A tryptophan on a helix marked one end of the site, which ran across neighbouring strands to a group of loops. The target was a NifB/NifX family molybdenum-iron cluster-binding protein from Erysipelotrichaceae, and the binder was an antibody Fv. All structures and outcomes here were model predictions, and experiments might show different effects.

Target: MRVAVPFENGRIFQHFGKTAAFLIADIEDHEAKHEQLRSTNGSGHGALSALLSEWGVDTVICGGIGQGAVNALSERGIKVVRGVDMDARMALSAFAKGALQDDPDASCHHHEHEGAHDCGSHSCTK

Starting design: VH: QVQLQQSGSEMARPGASVKLPCKASGDIFDLYNIHWVKQRHGHGPEWIGNIDLEVNYINYAEKFKNKVTLTVDRSSRTVYMHLSRLTSEDSAVYYCTRAKNDEGMDYWGQGTSLTVSS VL: DILMTQTPLSLPVSLGDQASISCRSSQNLSSKGFEDLLEWYLQRPGQSPKLLIYKASTRASGVPDRFSGSGSGTDFTLKISRVEAEDLGIYYCFQSSFRHPTFGGGTKLEIK

Here is the predicted structure of the unmutated complex.
């Protein structure tokens, strides 16, 4: 199984659509192996799902991600683990050991029960 | 045209530290992946480490991670390699190089010749 | 770390000969969806290394077409179809596919 993590400054980069490079590893025997850092070469936001599919990625671990990107990844059979804000290599290790949980609310979710916030902000789509 | 400027020669005593500059000129500095390479006289090159300026990340070869520290001053477009606790084994030519994406180290500085002696 | 082994260590030639230099990695450099990040460098006497080939087979800008790279996975070859005096020096392979990048030990191309 191949996992990709948006990467900057050693951590999970929090804006999926603006990712400049991915940290990629193969999960074998509950360990992250064959670590690679690969540039998107300036690929546009909509092209990232195609790029990850071309790279044979099965799962993306990310922080914030827009629903459009989640849908595009899902259409290509790529699973998403959202709402993760930590050291990228530690996240890979945690995922390999089954210790990492998806947070579906991390997909640009601003909803307050009072309705005071604008969920239409696109900072998460990128 | 991309150019990487290094100091020509540096001398130091054992136990001291040295800071080797690599000043970039040319186009898009923030997309550079700057590598450092050690070459002792009569030996092949050794990869020391890199600083990936696009993703703000530094890697070191295991052999060098307790010897070398890489830093950058983006306003002056200069990368520095800091070598600590110098010994005669640190006497070598040190190159800085630029890689862009997956296209290899296509620009090389002229190298800094470091001599460590009493 | 990935060990890069070059053969031969020394390759004596006459000018105009074809030359072939081998590089073998201790680990398969191939990865789905990626090119093998295997590079070739020439270091002429008293000079910095110069990039010849990247991605195993792509010539760098300004490199003559008498240089060609081939191979994948663990076995890579640099060929010079017709050796010229400016081609003499030490050739190094270099992998950056996987962490950490490593150089080969070198092959000296020299006159018989």
């Amino acid at each position: 199984m191949r996992v990709a993590v948006p990467f900057e400054n050693g951590r999970i980069f929090q804006h999926f659509g603006k990712t400049a490079a991915f940290l990629i590893a193969d999960i074998e025997d509950h360990e992250a192996k064959h670590e690679q850092l690969r540039s998107t070469n300036g690929s546009g936001h909509g092209a990232l799902s195609a790029l990850l599919s071309e790279w044979g990625v099965d799962t993306v671990i990310c922080g914030g991600i827009g629903q459009g990107a989640v849908n595009a990844l899902s259409e290509r059979g790529i699973k998403v683990v959202r709402g993760v804000d930590m050291d990228a290599r530690m996240a890979l290790s945690a995922f390999a050991k089954g210790a990492l949980q998806d947070d579906p609310d991390a997909s640009c979710h601003h909803h307050e029960h009072e309705g005071a916030h604008d969920c239409g902000s696109h900072s998460c789509t990128k | 045209q991309v150019q990487l400027q290094q100091s020509g020669s540096e001398m130091a005593r054992p136990g001291a530290s040295v800071k080797l500059p690599c000043k970039a000129s040319g186009d898009i500095f923030d997309l550079y992946n700057i590598h450092w390479v050690k070459q002792r006289h009569g030996h092949g090159p050794e990869w020391i480490g890199n600083i990936d300026l696009e993703v703000n990340y530094i890697n070191y070869a295991e052999k060098f991670k307790n010897k070398v520290t890489l830093t950058v001053d983006r306003s002056s477009r200069t990368v520095y390699m800091h070598l600590s606790r110098l010994t005669s084994e640190d006497s070598a030519v040190y190159y800085c190089t630029r890689a862009k994406n997956d296209e290899g180290m296509d620009y090389w500085g002229q190298g800094t010749s470091l001599t460590v002696s009493s | 770390d990935i060990l890069m082994t070059q053969t031969p260590l020394s390759l004596p030639v006459s000018l105009g000969d074809q030359a072939s230099i081998s590089c073998r990695s201790s680990q398969n450099l191939s990865s789905k969806g990626f090119e093998d990040l295997l590079e070739w460098y020439l270091q002429r006497p008293g000079q910095s290394p110069k990039l010849l080939i990247y991605k195993a087979s792509t010539r760098a800008s300004g490199v003559p077409d008498r240089f060609s790279g081939s191979g994948s996975g663990t076995d890579f070859t640099l060929k010079i179809s017709r050796v010229e005096a400016e081609d003499l020096g030490i050739y190094y392979c270099f992998q950056s596919s996987f962490r950490h990048p490593t150089f080969g030990g070198g092959t000296k191309l020299e006159i018989k």

Numbering runs sequentially along each chain. Antibody residues carry VH or VL, and unprefixed residues belong to the target. Each variant was built on and compared with the template, the best design so far.

## Variant 1

VH Y57->W + VH N59->D left predicted binding about the same. In CDR-H2, the tyrosine had rested on F7, G10 and R89, hydrogen-bonding to the last. Tryptophan kept F7 and traded the others for L37, perhaps an even exchange. VH position 59 only grazed R89 either way. Neither mutation was kept.

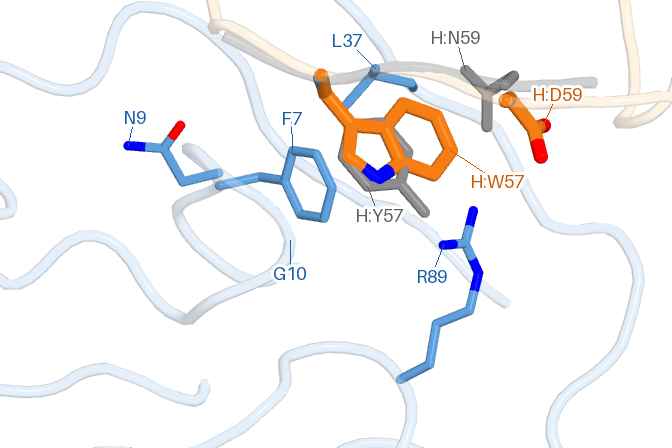
VH Y57->W + VH N59->D near F7, G10, L37 and R89, with old side chains gray, new ones orange and target residues blue. The close-ups each come from a single predicted structure, whose polar contacts are dashed; some don't hold up in repeat predictions, and the text doesn't count them.

## Variant 2

With VH Y57->R + VL G33->L, the modelled interface deteriorated sharply. No reliable pose emerged. Replacing the ring beside F7 and R89 with a positive charge may have cost packing and added repulsion, though the CDR-L1 leucine near E54 and W55 could also have contributed. Both were discarded.

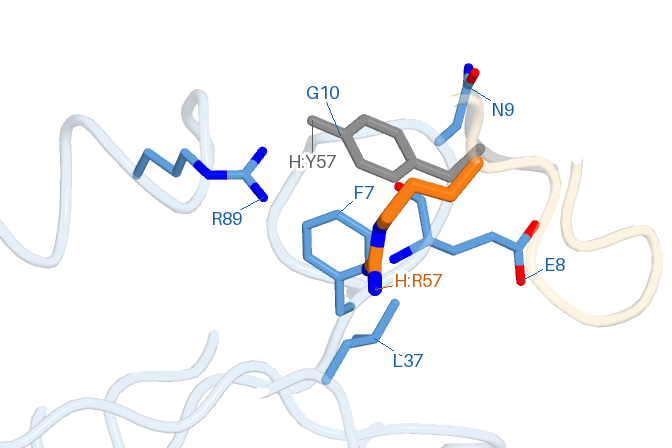
VH Y57->R, laid onto the template's pose, near F7, L37 and R89.

## Variant 3

VH E54->R was predicted to strengthen binding. The CDR-H2 glutamate had lain against A20, whereas arginine merely brushed L37 and S39. Nearby, VH D52 and VH V55 gained packing on L37, while VH Y57 lost its hydrogen bond to R89. The benefit may have come from the loop resettling. This became the template.

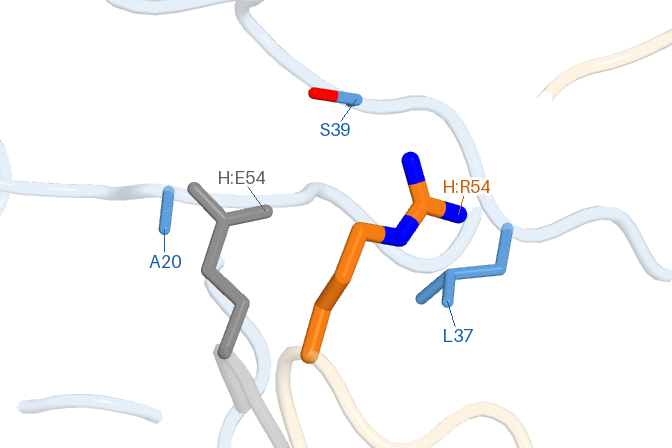
VH E54->R with A20, L37 and S39.

## Variant 4

The modelled interaction got stronger with VL F34->L + VL S97->D. In CDR-L1, leucine retained the phenylalanine's packing on R38 and W55 but released Q36. The CDR-L3 aspartate only skimmed E35, as serine had Q36, and VH N101 gained a hydrogen bond to S39. The smaller hydrophobic residue may have fitted better, but credit could not be divided. Both were carried forward.

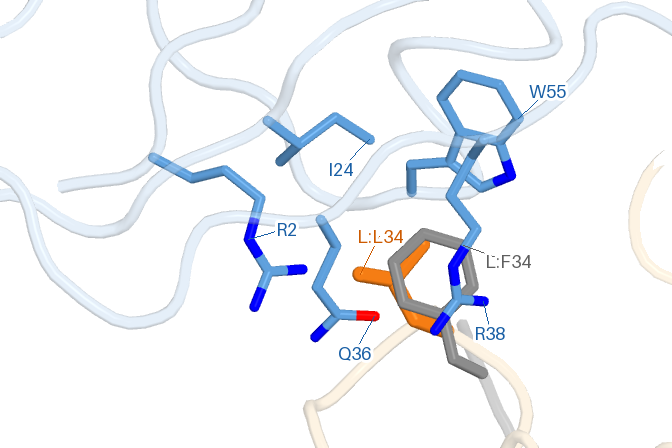
VL F34->L among R2, I24, Q36, R38 and W55.

## Variant 5

VL S31->E + VL G33->Y was expected to hurt. The CDR-L1 serine had hydrogen-bonded to R2. Glutamate lost that bond and sat close to D26 and E28, where like charges probably repelled. The tyrosine, like the glycine before it, hardly engaged the target. The template stood.

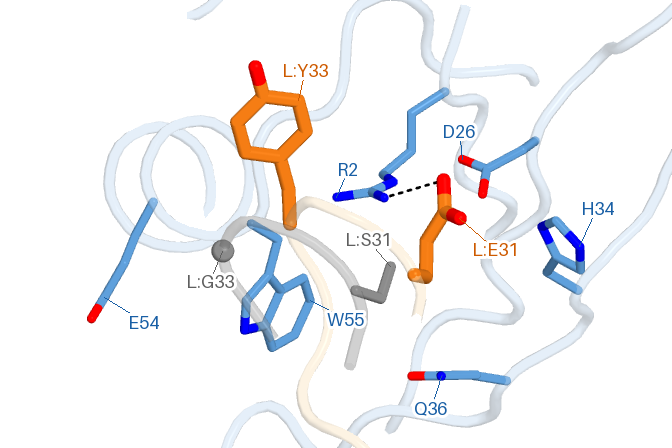
VL S31->E + VL G33->Y near R2, D26 and W55.

## Variant 6

VH V55->S + VL R99->W was predicted to weaken binding greatly. The CDR-H2 valine had packed on F7, and the CDR-L3 arginine had formed a salt bridge with E35. The variant had no dependable pose, so lost hydrophobic contact and crowding by tryptophan were only possible explanations. Neither was retained.

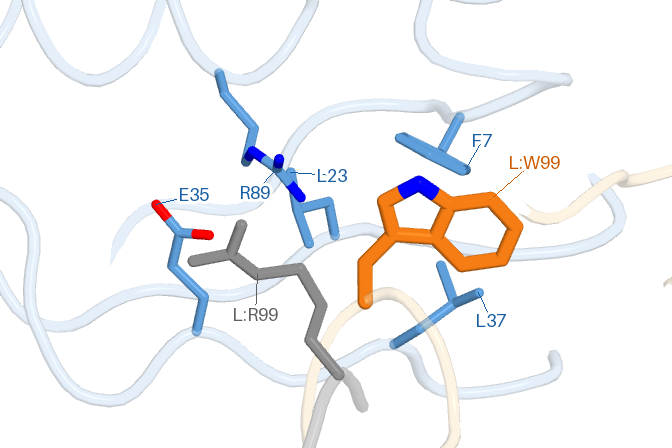
VL R99->W near L23, E35, L37 and R89.

## Variant 7

With VH V55->I + VL R99->L, the modelled interface improved. Isoleucine preserved the F7 contact and a backbone hydrogen bond with N9, and also reached E8 and A21. Leucine surrendered the E35 salt bridge but packed on E35, Q36, L37 and R89, removing a positive charge from beside R89. Broader packing and less repulsion plausibly outweighed the loss. VL S30 also gained hydrogen bonds to Q36 and R38. The pair entered the template.

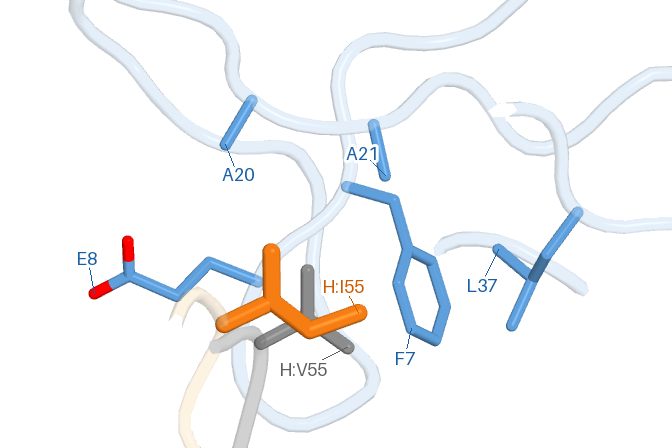
VH V55->I with F7, E8 and A21.

## Variant 8

The modelled interaction got weaker with VL N28->H + VL F98->Q. The CDR-L3 phenylalanine had leaned on H34, which glutamine scarcely reached, and the CDR-L1 histidine lost the asparagine's faint contact there. VL D97 also lost a hydrogen bond to H34, suggesting that this edge had loosened. Both were dropped.

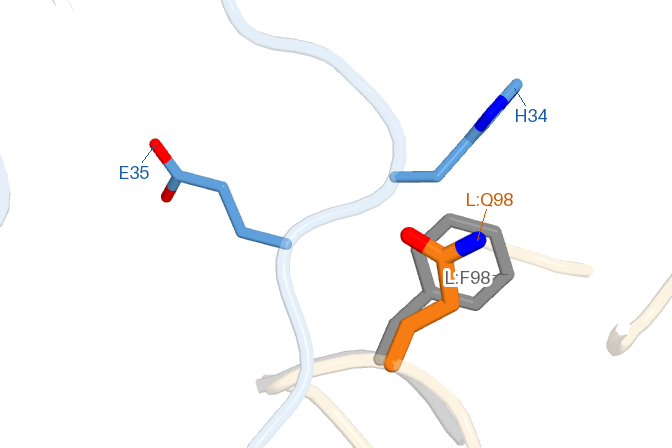
VL F98->Q beside H34 and E35.

## Variant 9

VL K32->R + VL L34->Y was expected to hurt badly. In the template's CDR-L1, the lysine's backbone bonded to R2, and the leucine nestled among R2, I24, R38 and W55. A hydroxyl-bearing ring may have suited that space poorly, but without a trustworthy pose the cause remained open. The template was unchanged.

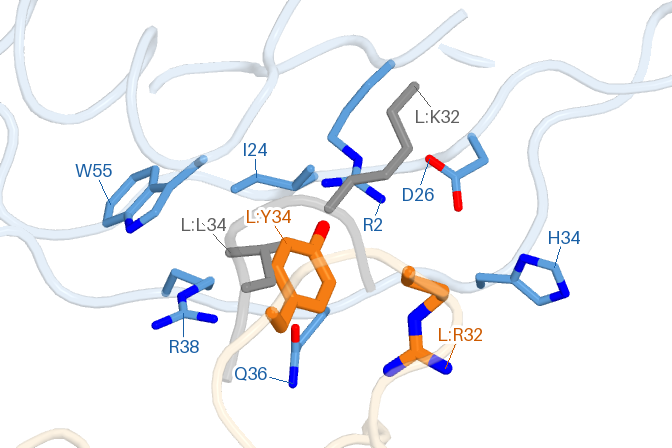
VL K32->R + VL L34->Y near R2, I24, R38 and W55.

## Variant 10

VL L29->V + VL L34->I was predicted to weaken binding. Isoleucine still met R2, I24 and R38 but missed W55, while valine lost a marginal contact with H34. Branching nearer the backbone may have shifted CDR-L1, since VL S31 also lost its backbone bond to R2. Both leucines stayed.

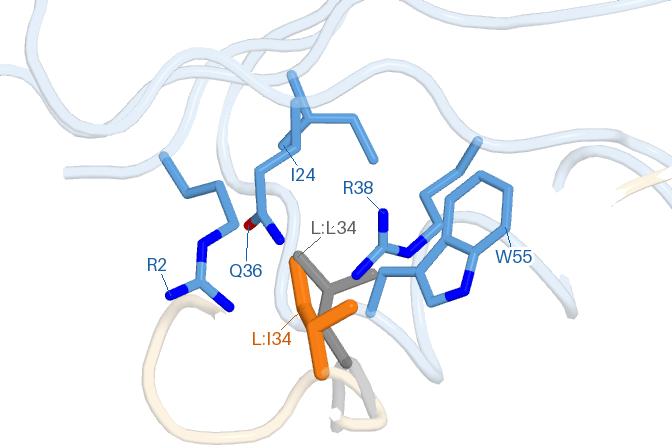
VL L34->I among R2, I24, R38 and W55.

## Variant 11

The modelled interface deteriorated markedly with VH D102->T + VL D97->Y. In CDR-H3, VH D102 had packed on R38 and hydrogen-bonded to the S39 backbone. VL D97 by now had a salt bridge with R38 and a hydrogen bond to H34. Threonine made no lasting contact, and tyrosine only lay against Q36. Removing both acids from around R38 probably explained the decline, and the variant was set aside.

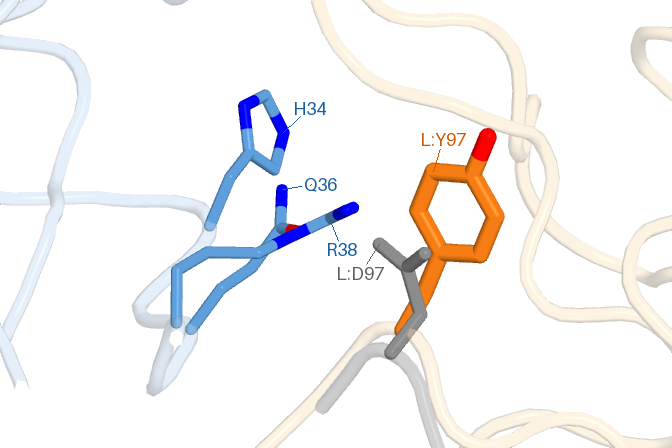
VL D97->Y with H34, Q36 and R38.

## Variant 12

VL G33->F made little difference to the modelled interaction. The ring packed on W55 and G56, where glycine had made little contact. However, VL S31 lost its backbone bond to R2 and VL L34 left I24, possibly cancelling the gain. The template kept glycine.

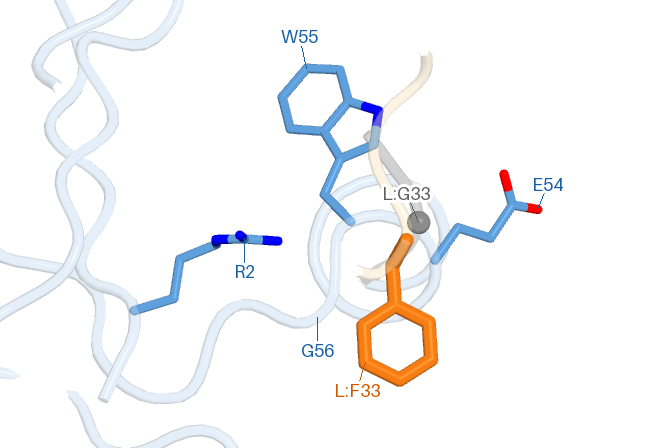
VL G33->F near R2, W55 and G56.

## Variant 13

VH R54->E, restoring the original residue, was expected to hurt. Arginine hydrogen-bonded to S39 in this template, whereas glutamate returned to A20. VH N101 also lost packing on S39, and VL S30 its bonds to Q36 and R38. The long hydrogen-bond donor seemed to help seat the antibody along this strand, and it was retained.

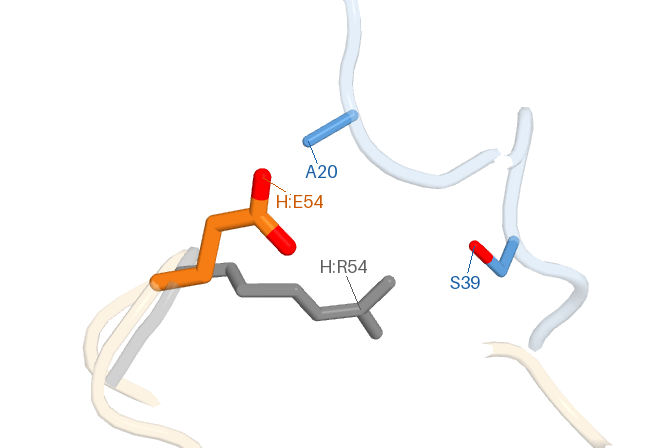
VH R54->E with A20 and S39.

## Variant 14

With VL S30->G + VL F98->I, the modelled interaction got weaker. Glycine had no hydroxyl to replace the serine's bonds to Q36 and R38, and isoleucine failed to hold H34 as phenylalanine had. Either loss could have been responsible. Neither mutation was adopted.

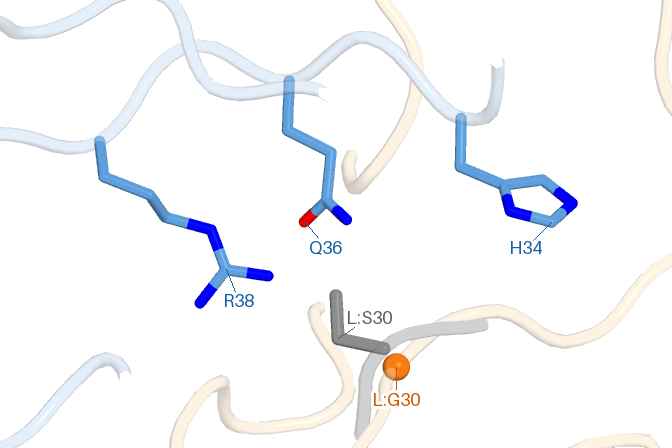
VL S30->G near H34, Q36 and R38.

## Variant 15

VH R54->L + VL L34->N was predicted to weaken binding severely. No credible pose was found. Leucine could not donate the arginine's hydrogen bond to S39, and polar asparagine was presumably a poor partner for I24 and W55. The template remained.

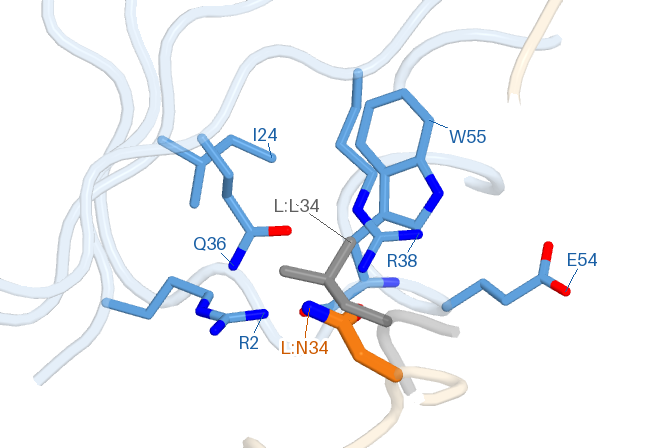
VL L34->N near I24, R38 and W55.

## The final design and the target's preferences

The best design was variant 7, which carried VH E54->R + VH V55->I + VL F34->L + VL S97->D + VL R99->L. Its modelled interface was confidently placed and far better than the starting one.

Final design: VH: QVQLQQSGSEMARPGASVKLPCKASGDIFDLYNIHWVKQRHGHGPEWIGNIDLRINYINYAEKFKNKVTLTVDRSSRTVYMHLSRLTSEDSAVYYCTRAKNDEGMDYWGQGTSLTVSS VL: DILMTQTPLSLPVSLGDQASISCRSSQNLSSKGLEDLLEWYLQRPGQSPKLLIYKASTRASGVPDRFSGSGSGTDFTLKISRVEAEDLGIYYCFQSDFLHPTFGGGTKLEIK

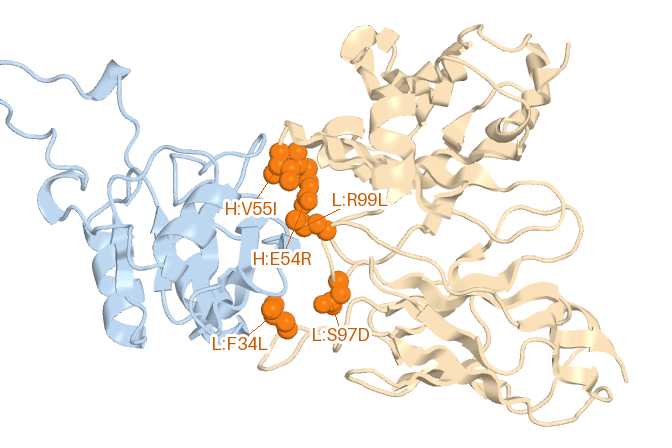
The final complex, with the target pale blue, the binder pale orange and side chains that differ from the start as orange spheres.

The predictions favored polar partners around R38 and S39: aspartates at VL 97 and VH 102, serine at VL 30 and arginine at VH 54. On either side they favored hydrophobic packing, with leucine at VL 34 against I24 and W55, phenylalanine at VL 98 on H34, leucine at VL 99 by L37, and isoleucine at VH 55 with an aromatic ring at VH 57 against F7.

They argued against positive charge beside R89, an acid at VL 31 near D26 and E28, glutamate at VH 54, and polar or beta-branched residues at VL 34. Extra bulk at VL 33 brought no predicted gain. Most mutations came in pairs, so the best-isolated preference was for arginine over glutamate at VH 54.